# Designing a minibinder against a core-binding domain

The surface covered by the binder was a mostly helical face with an adjoining loop, where small side chains lay among arginines and lysines. It belonged to our target, a bacterial core-binding (CB) domain-containing protein.

Target sequence: MSALLRTKFTNHMTLRGFSPKTKEAYIGTVARLAGYFHKSPDRLSNDQIQAYLLHLINERKLAWSSVNVVFSGLRCFYSNVLKWDKTLFHIPPRSGQKKLPKLLSLEQVHRKLKATAYKKIN

Starting binder, 72 residues: STLREQIRENQEKLSDYLTILQMLLGLLDEDDEDSAFSAEEKAENRRIIAEYTPKAIATQARIIALTRELNQ

Along the binder's first helix, I20, M23 and L24 covered a patch around target A31, A34 and G35, while E12 and D16 faced target R43. The connecting loop lay against target E24, and the second helix reached target R32, H38 and R60.

All structures and binding outcomes here were computed by a model, and none was measured experimentally. At each step, a script introduced one or more mutations into the best binder so far, which we will call the incumbent.

1. S15M/D16S/I20A greatly reduced predicted binding and was discarded. Binder D16 had formed a salt bridge with target R43 and a hydrogen bond to the target's S40 backbone. Binder I20 had rested on target A34, G35 and H38, whereas S15 only grazed target M1. The variant could not be placed reliably. Losing both a charge pair and hydrophobic bulk was a plausible cause, but we cannot separate the three mutations.

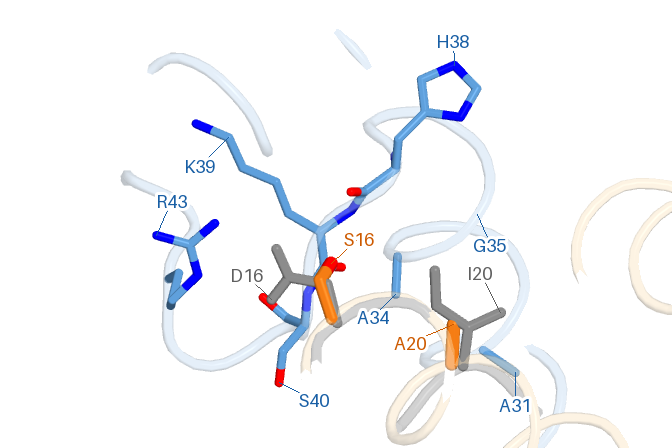
D16S and I20A overlaid on the earlier pose near target A34, G35, S40 and R43, with old side chains gray, new ones orange and target residues blue. Each close-up shows one of several predicted models, with close polar atoms joined by dashes; some don't hold up in repeat predictions, and the text doesn't count them.

2. F37N improved predicted binding and gave us a new incumbent. The phenylalanine in the binder's loop had lain against target E24 and G28, while asparagine only brushed target E24, A25 and R32. Binder S35 gained a hydrogen bond to target E24, although some loop packing was lost. A polar residue may have suited these charged surroundings better than an aromatic ring.

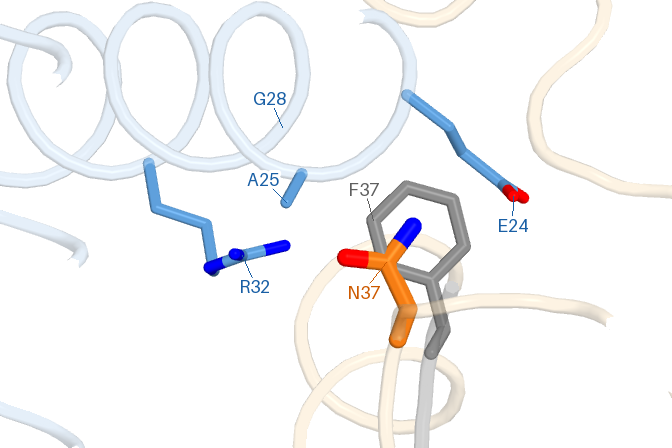
F37N beside target E24, A25, G28 and R32.

3. With E12F, predicted affinity decreased, so the incumbent stayed. Glutamate had packed and paired with target R43, which the ring hardly reached, and binder M23 also lost its packing against target R6. Perhaps a bulky hydrophobic group fitted this polar edge poorly.

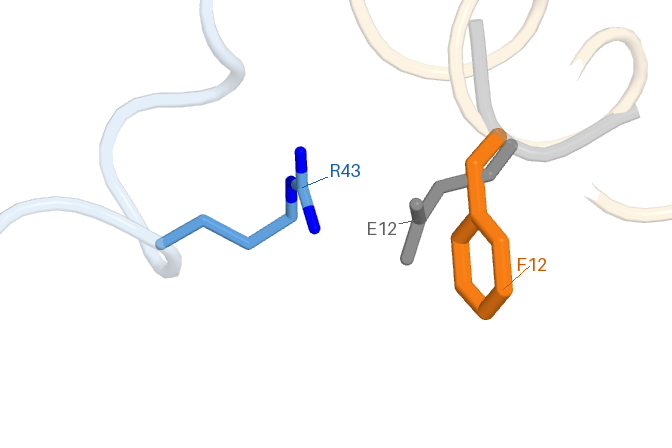
E12F next to target R43.

4. E12T left predicted binding essentially unchanged and was not adopted. Threonine made only glancing contact with target R43, giving up the salt bridge at no evident cost. That charge pair therefore seemed dispensable.

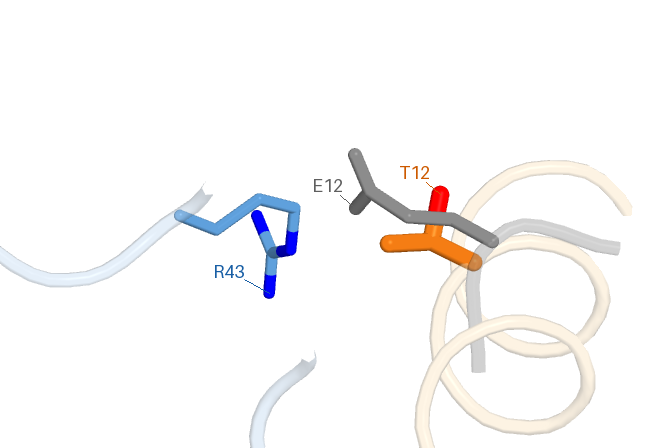
E12T next to target R43.

5. Q22D/L25K/E41Q was predicted to strengthen binding, and all three mutations were carried forward. Binder position 22 exchanged packing on target A3 for a salt bridge and a backbone hydrogen bond with target R6. Binder L25 had made a backbone hydrogen bond to that arginine, which K25 merely skimmed. In the second helix, Q41 kept the packing on target R32 without the salt bridge. The new charge pair may have helped, but no mutation was tested alone.

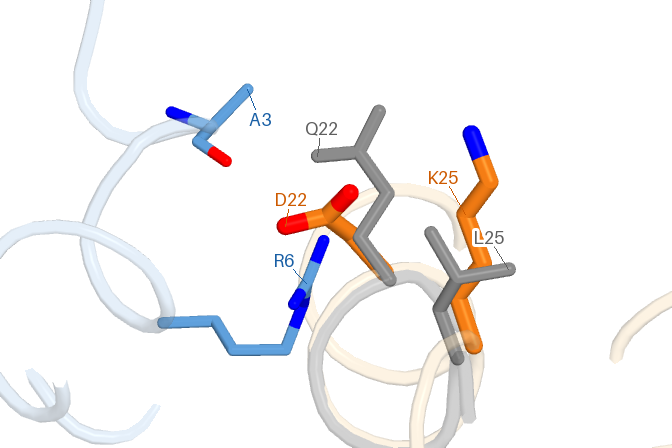
Q22D and L25K with target A3 and R6.

6. Predicted binding was weaker with Q41A, so glutamine was retained. Alanine scarcely reached target R32, against which glutamine had packed. Binder A36 also lost its contacts with target E24, and binder E40 its salt bridge with target R60. A longer side chain here probably helped to seat the neighbouring loop and helix.

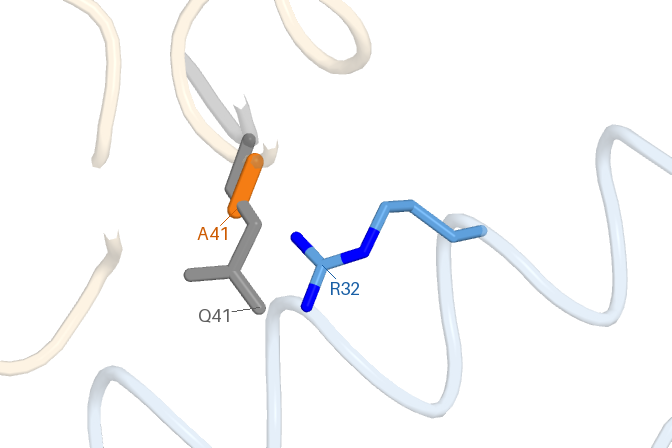
Q41A beside target R32.

7. L27Y made little difference to predicted affinity, and the incumbent stood. Leucine in the binder's loop had leaned on target E24 and I27, whereas tyrosine found no lasting partner. That packing apparently contributed little.

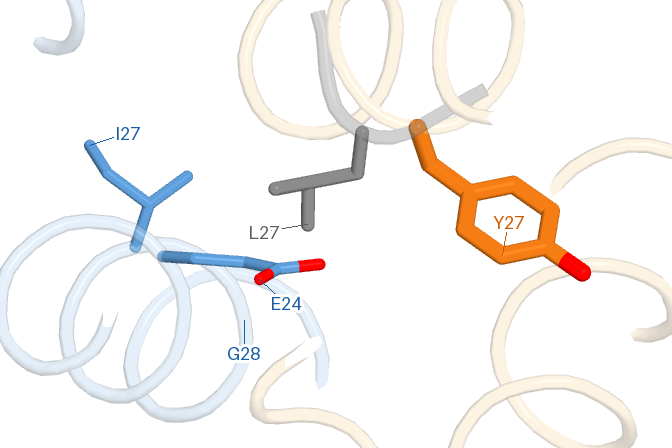
L27Y near target E24, I27 and G28.

8. T19S/I20H/L27R was expected to reduce affinity sharply and was rejected. Binder T19 had touched target S40, I20 had covered target A34, G35, H38 and K39, and L27 had met target E24 and I27. No dependable pose emerged for the variant. Since L27 had just tolerated one replacement, we might suspect the polar histidine at position 20, though serine or the added arginine could also have contributed.

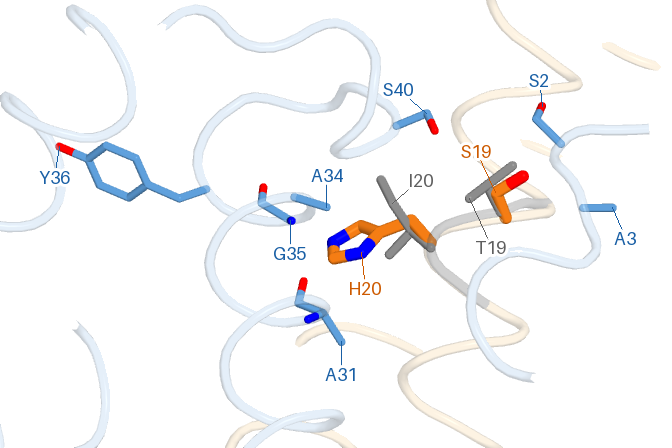
I20H and T19S overlaid on the earlier pose near target S2, A34, G35 and S40.

9. Predicted affinity fell steeply with I20D/E30Y/N45D, which was also dropped. Binder I20 had supplied hydrophobic packing and N45 a hydrogen bond to target R32, while E30 had no persistent contact. Again the model could not settle on a placement. Burying a carboxylate where isoleucine had been would probably be costly, but position 20 was not changed in isolation.

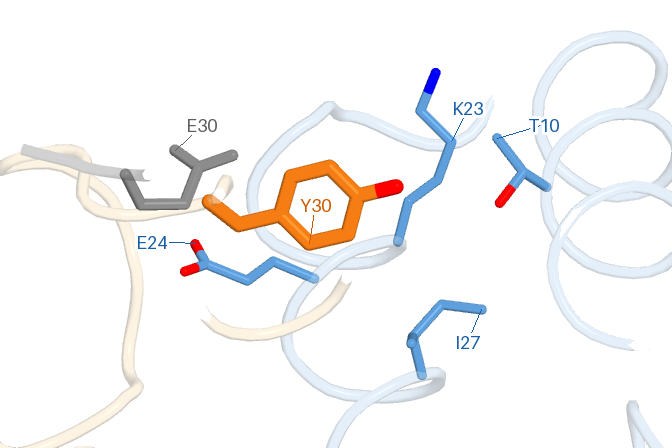
E30Y overlaid on the earlier pose near target T10, K23, E24 and I27.

10. I48V made predicted binding much weaker, and isoleucine stayed. It had packed from the second helix onto target R32, and valine, just one carbon smaller, kept no stable contact. Packing of binder M23 on target I27 and binder A36 on target E24 also disappeared. Arginine has a hydrocarbon stem as well as a charged tip, and reaching it may have required the longer side chain.

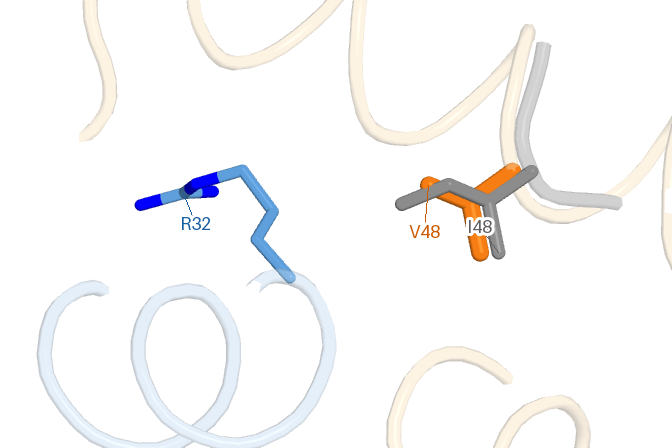
I48V beside target R32.

11. E12Q increased predicted affinity and joined the incumbent. Glutamine preserved the packing on target R43 without a salt bridge. Recall that phenylalanine and threonine had both lost that packing. A long, neutral polar side chain thus seemed the best fit, although the contacts did not explain its advantage over glutamate.

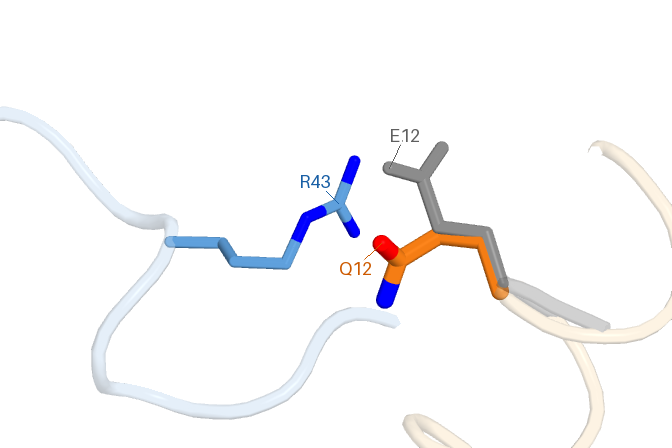
E12Q next to target R43.

12. E44K was predicted to weaken binding greatly and was set aside. Lysine still lay against target R32, but it put a positive charge beside target R60, where glutamate had made a salt bridge. Turning attraction into repulsion probably unsettled the wider interface, since binder I20, A36 and Q41 each lost a contact too.

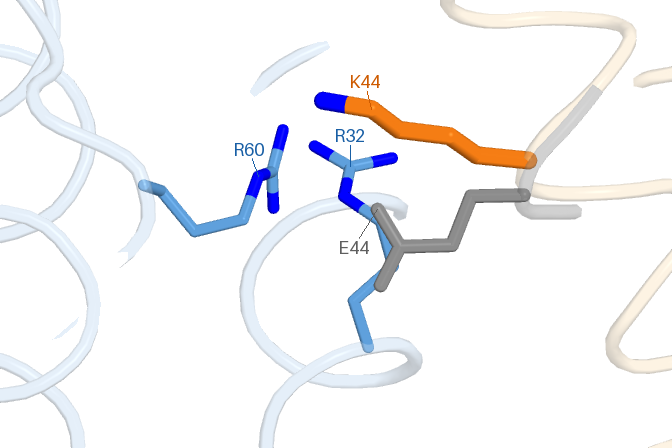
E44K with target R32 and R60.

13. With R4A, predicted binding stayed about level, and the mutation was not kept. Neither side chain, near the start of the binder's first helix, engaged the target steadily. Binder I20 gained packing on target K39, without evident benefit.

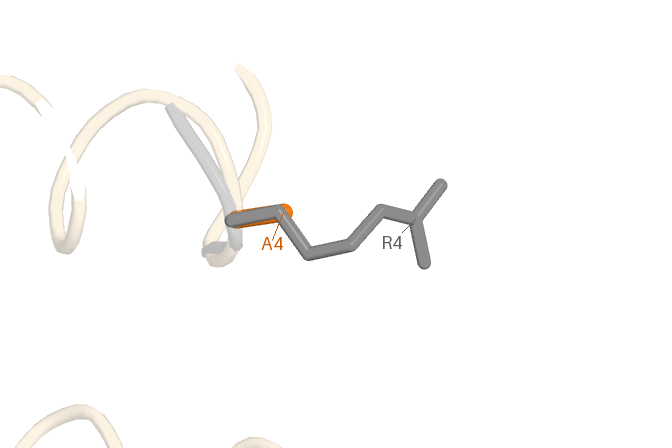
R4A, with no target residue close enough to draw.

14. I64T had no appreciable effect on predicted affinity, leaving the incumbent in place. This position lay late in the binder's second helix and had no regular target contact before or after, which probably explained its tolerance.

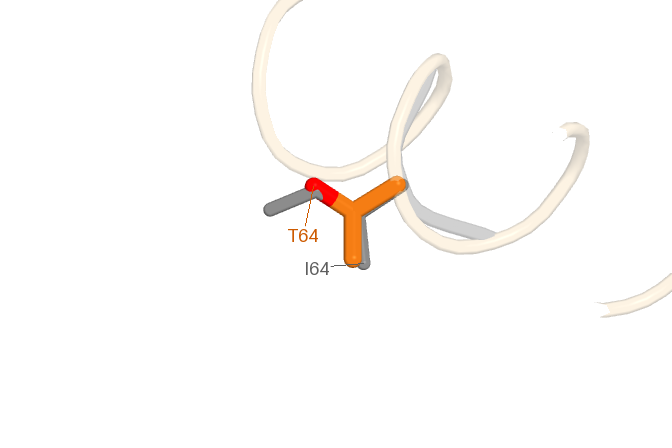
I64T, with no target residue near enough to show.

15. D16H/K25S/K55R strongly reduced predicted binding and was discarded. Binder H16 lost the aspartate's salt bridge to target R43 and hydrogen bond to the target's S40 backbone, instead bonding to the backbone of target M1 and packing on M1 and S40. Binder S25 lost a faint contact with target R6, while R55, like lysine, only grazed target H38. The binder shifted, and its Q12, T19 and I20 lost packing. Position 16 was the likeliest cause, though not an isolated one.

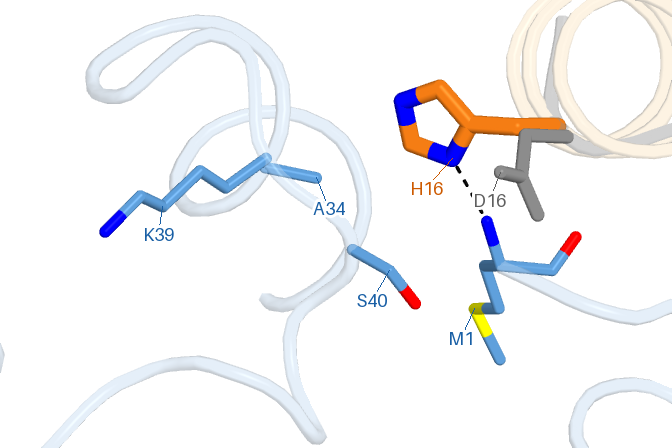
D16H with target M1, A34, K39 and S40, the old binder overlaid on the new pose.

16. Y52T was expected to enhance affinity and was carried forward. Tyrosine had packed on target G35 and H38 and hydrogen-bonded to both, yet threonine made no sustained contact. The gains came elsewhere: binder I20 packed on target K39, binder I48 on target G35, and binder N37 hydrogen-bonded to target R32. Removing the large ring may have let these residues settle more closely.

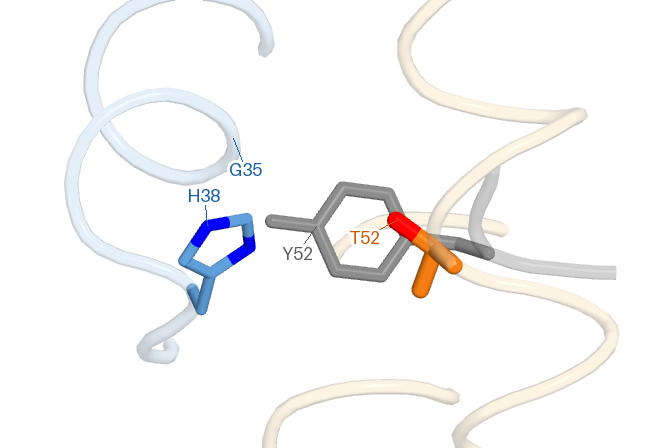
Y52T near target G35 and H38.

17. Predicted binding was far weaker with D16R, so aspartate remained. It had packed on target K39 and R43, paired with R43 and bonded to the S40 backbone. The arginine variant had no trustworthy pose, plausibly because a large cation was ill suited to this basic loop. Here a single mutation supported what the combined changes at position 16 had suggested.

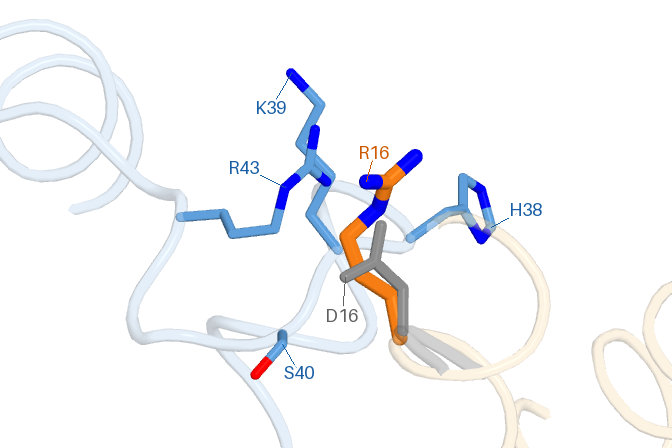
D16R overlaid on the earlier pose beside target H38, K39, S40 and R43.

18. K55A left predicted affinity much as it was and was not adopted. Alanine gave up the lysine's hydrogen bond to target H38, while an unfavorable approach of binder D32 to target E24 also vanished. Either the bond mattered little or the two effects offset each other.

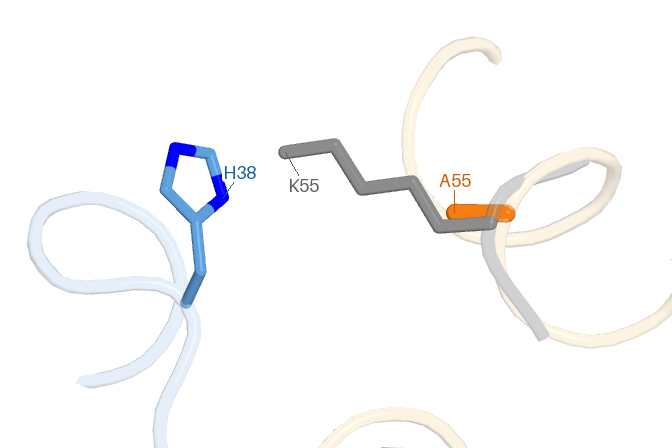
K55A near target H38.

19. Predicted binding was about the same with E44D, and the incumbent held. Aspartate retained the salt bridge to target R60 but lost the packing on target R32, and binder R47 came near the like charge of R60. Taken with E44K, this suggested that negative charge mattered more here than length.

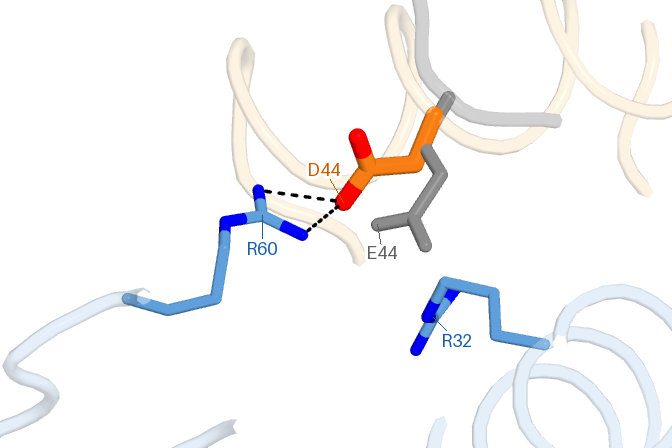
E44D with target R32 and R60.

The best design was therefore the incumbent from step 16, carrying E12Q/Q22D/L25K/F37N/E41Q/Y52T. Its predicted binding was much stronger than that of the starting binder, and its interface was modelled with confidence.

Final sequence: STLREQIRENQQKLSDYLTILDMLKGLLDEDDEDSANSAEQKAENRRIIAETTPKAIATQARIIALTRELNQ

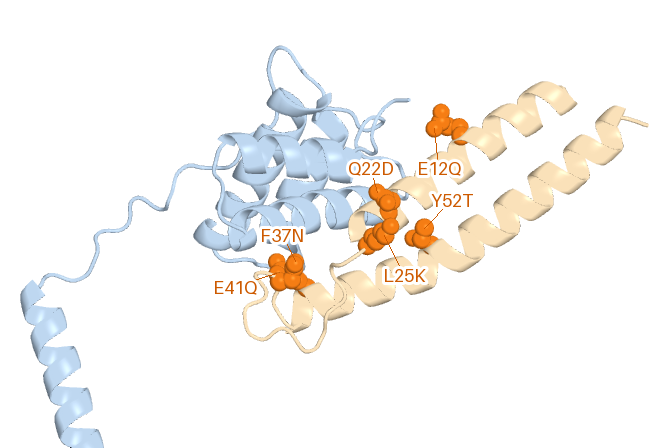
The final complex, with the target pale blue, the binder pale orange and side chains that differ from the start shown as orange spheres.

So what did this target want from a binder? The predictions favored aspartate at binder position 16, facing target S40 and R43, and an acid of either length at 44, facing target R60. They favored isoleucine at binder position 48 and glutamine at 41, both long enough to lie against target R32. Hydrophobic bulk at binder position 20, over target A34 and G35, and aspartate at 22, beside target R6, also looked useful, though that evidence came only from combined mutations.

Around these contacts, the predictions preferred neutral polar residues on the binder: glutamine at 12, asparagine at 37 and threonine at 52. They disfavored the aromatic rings tried at those three positions, shorter side chains at 41 and 48, and positive charge at 16 or 44.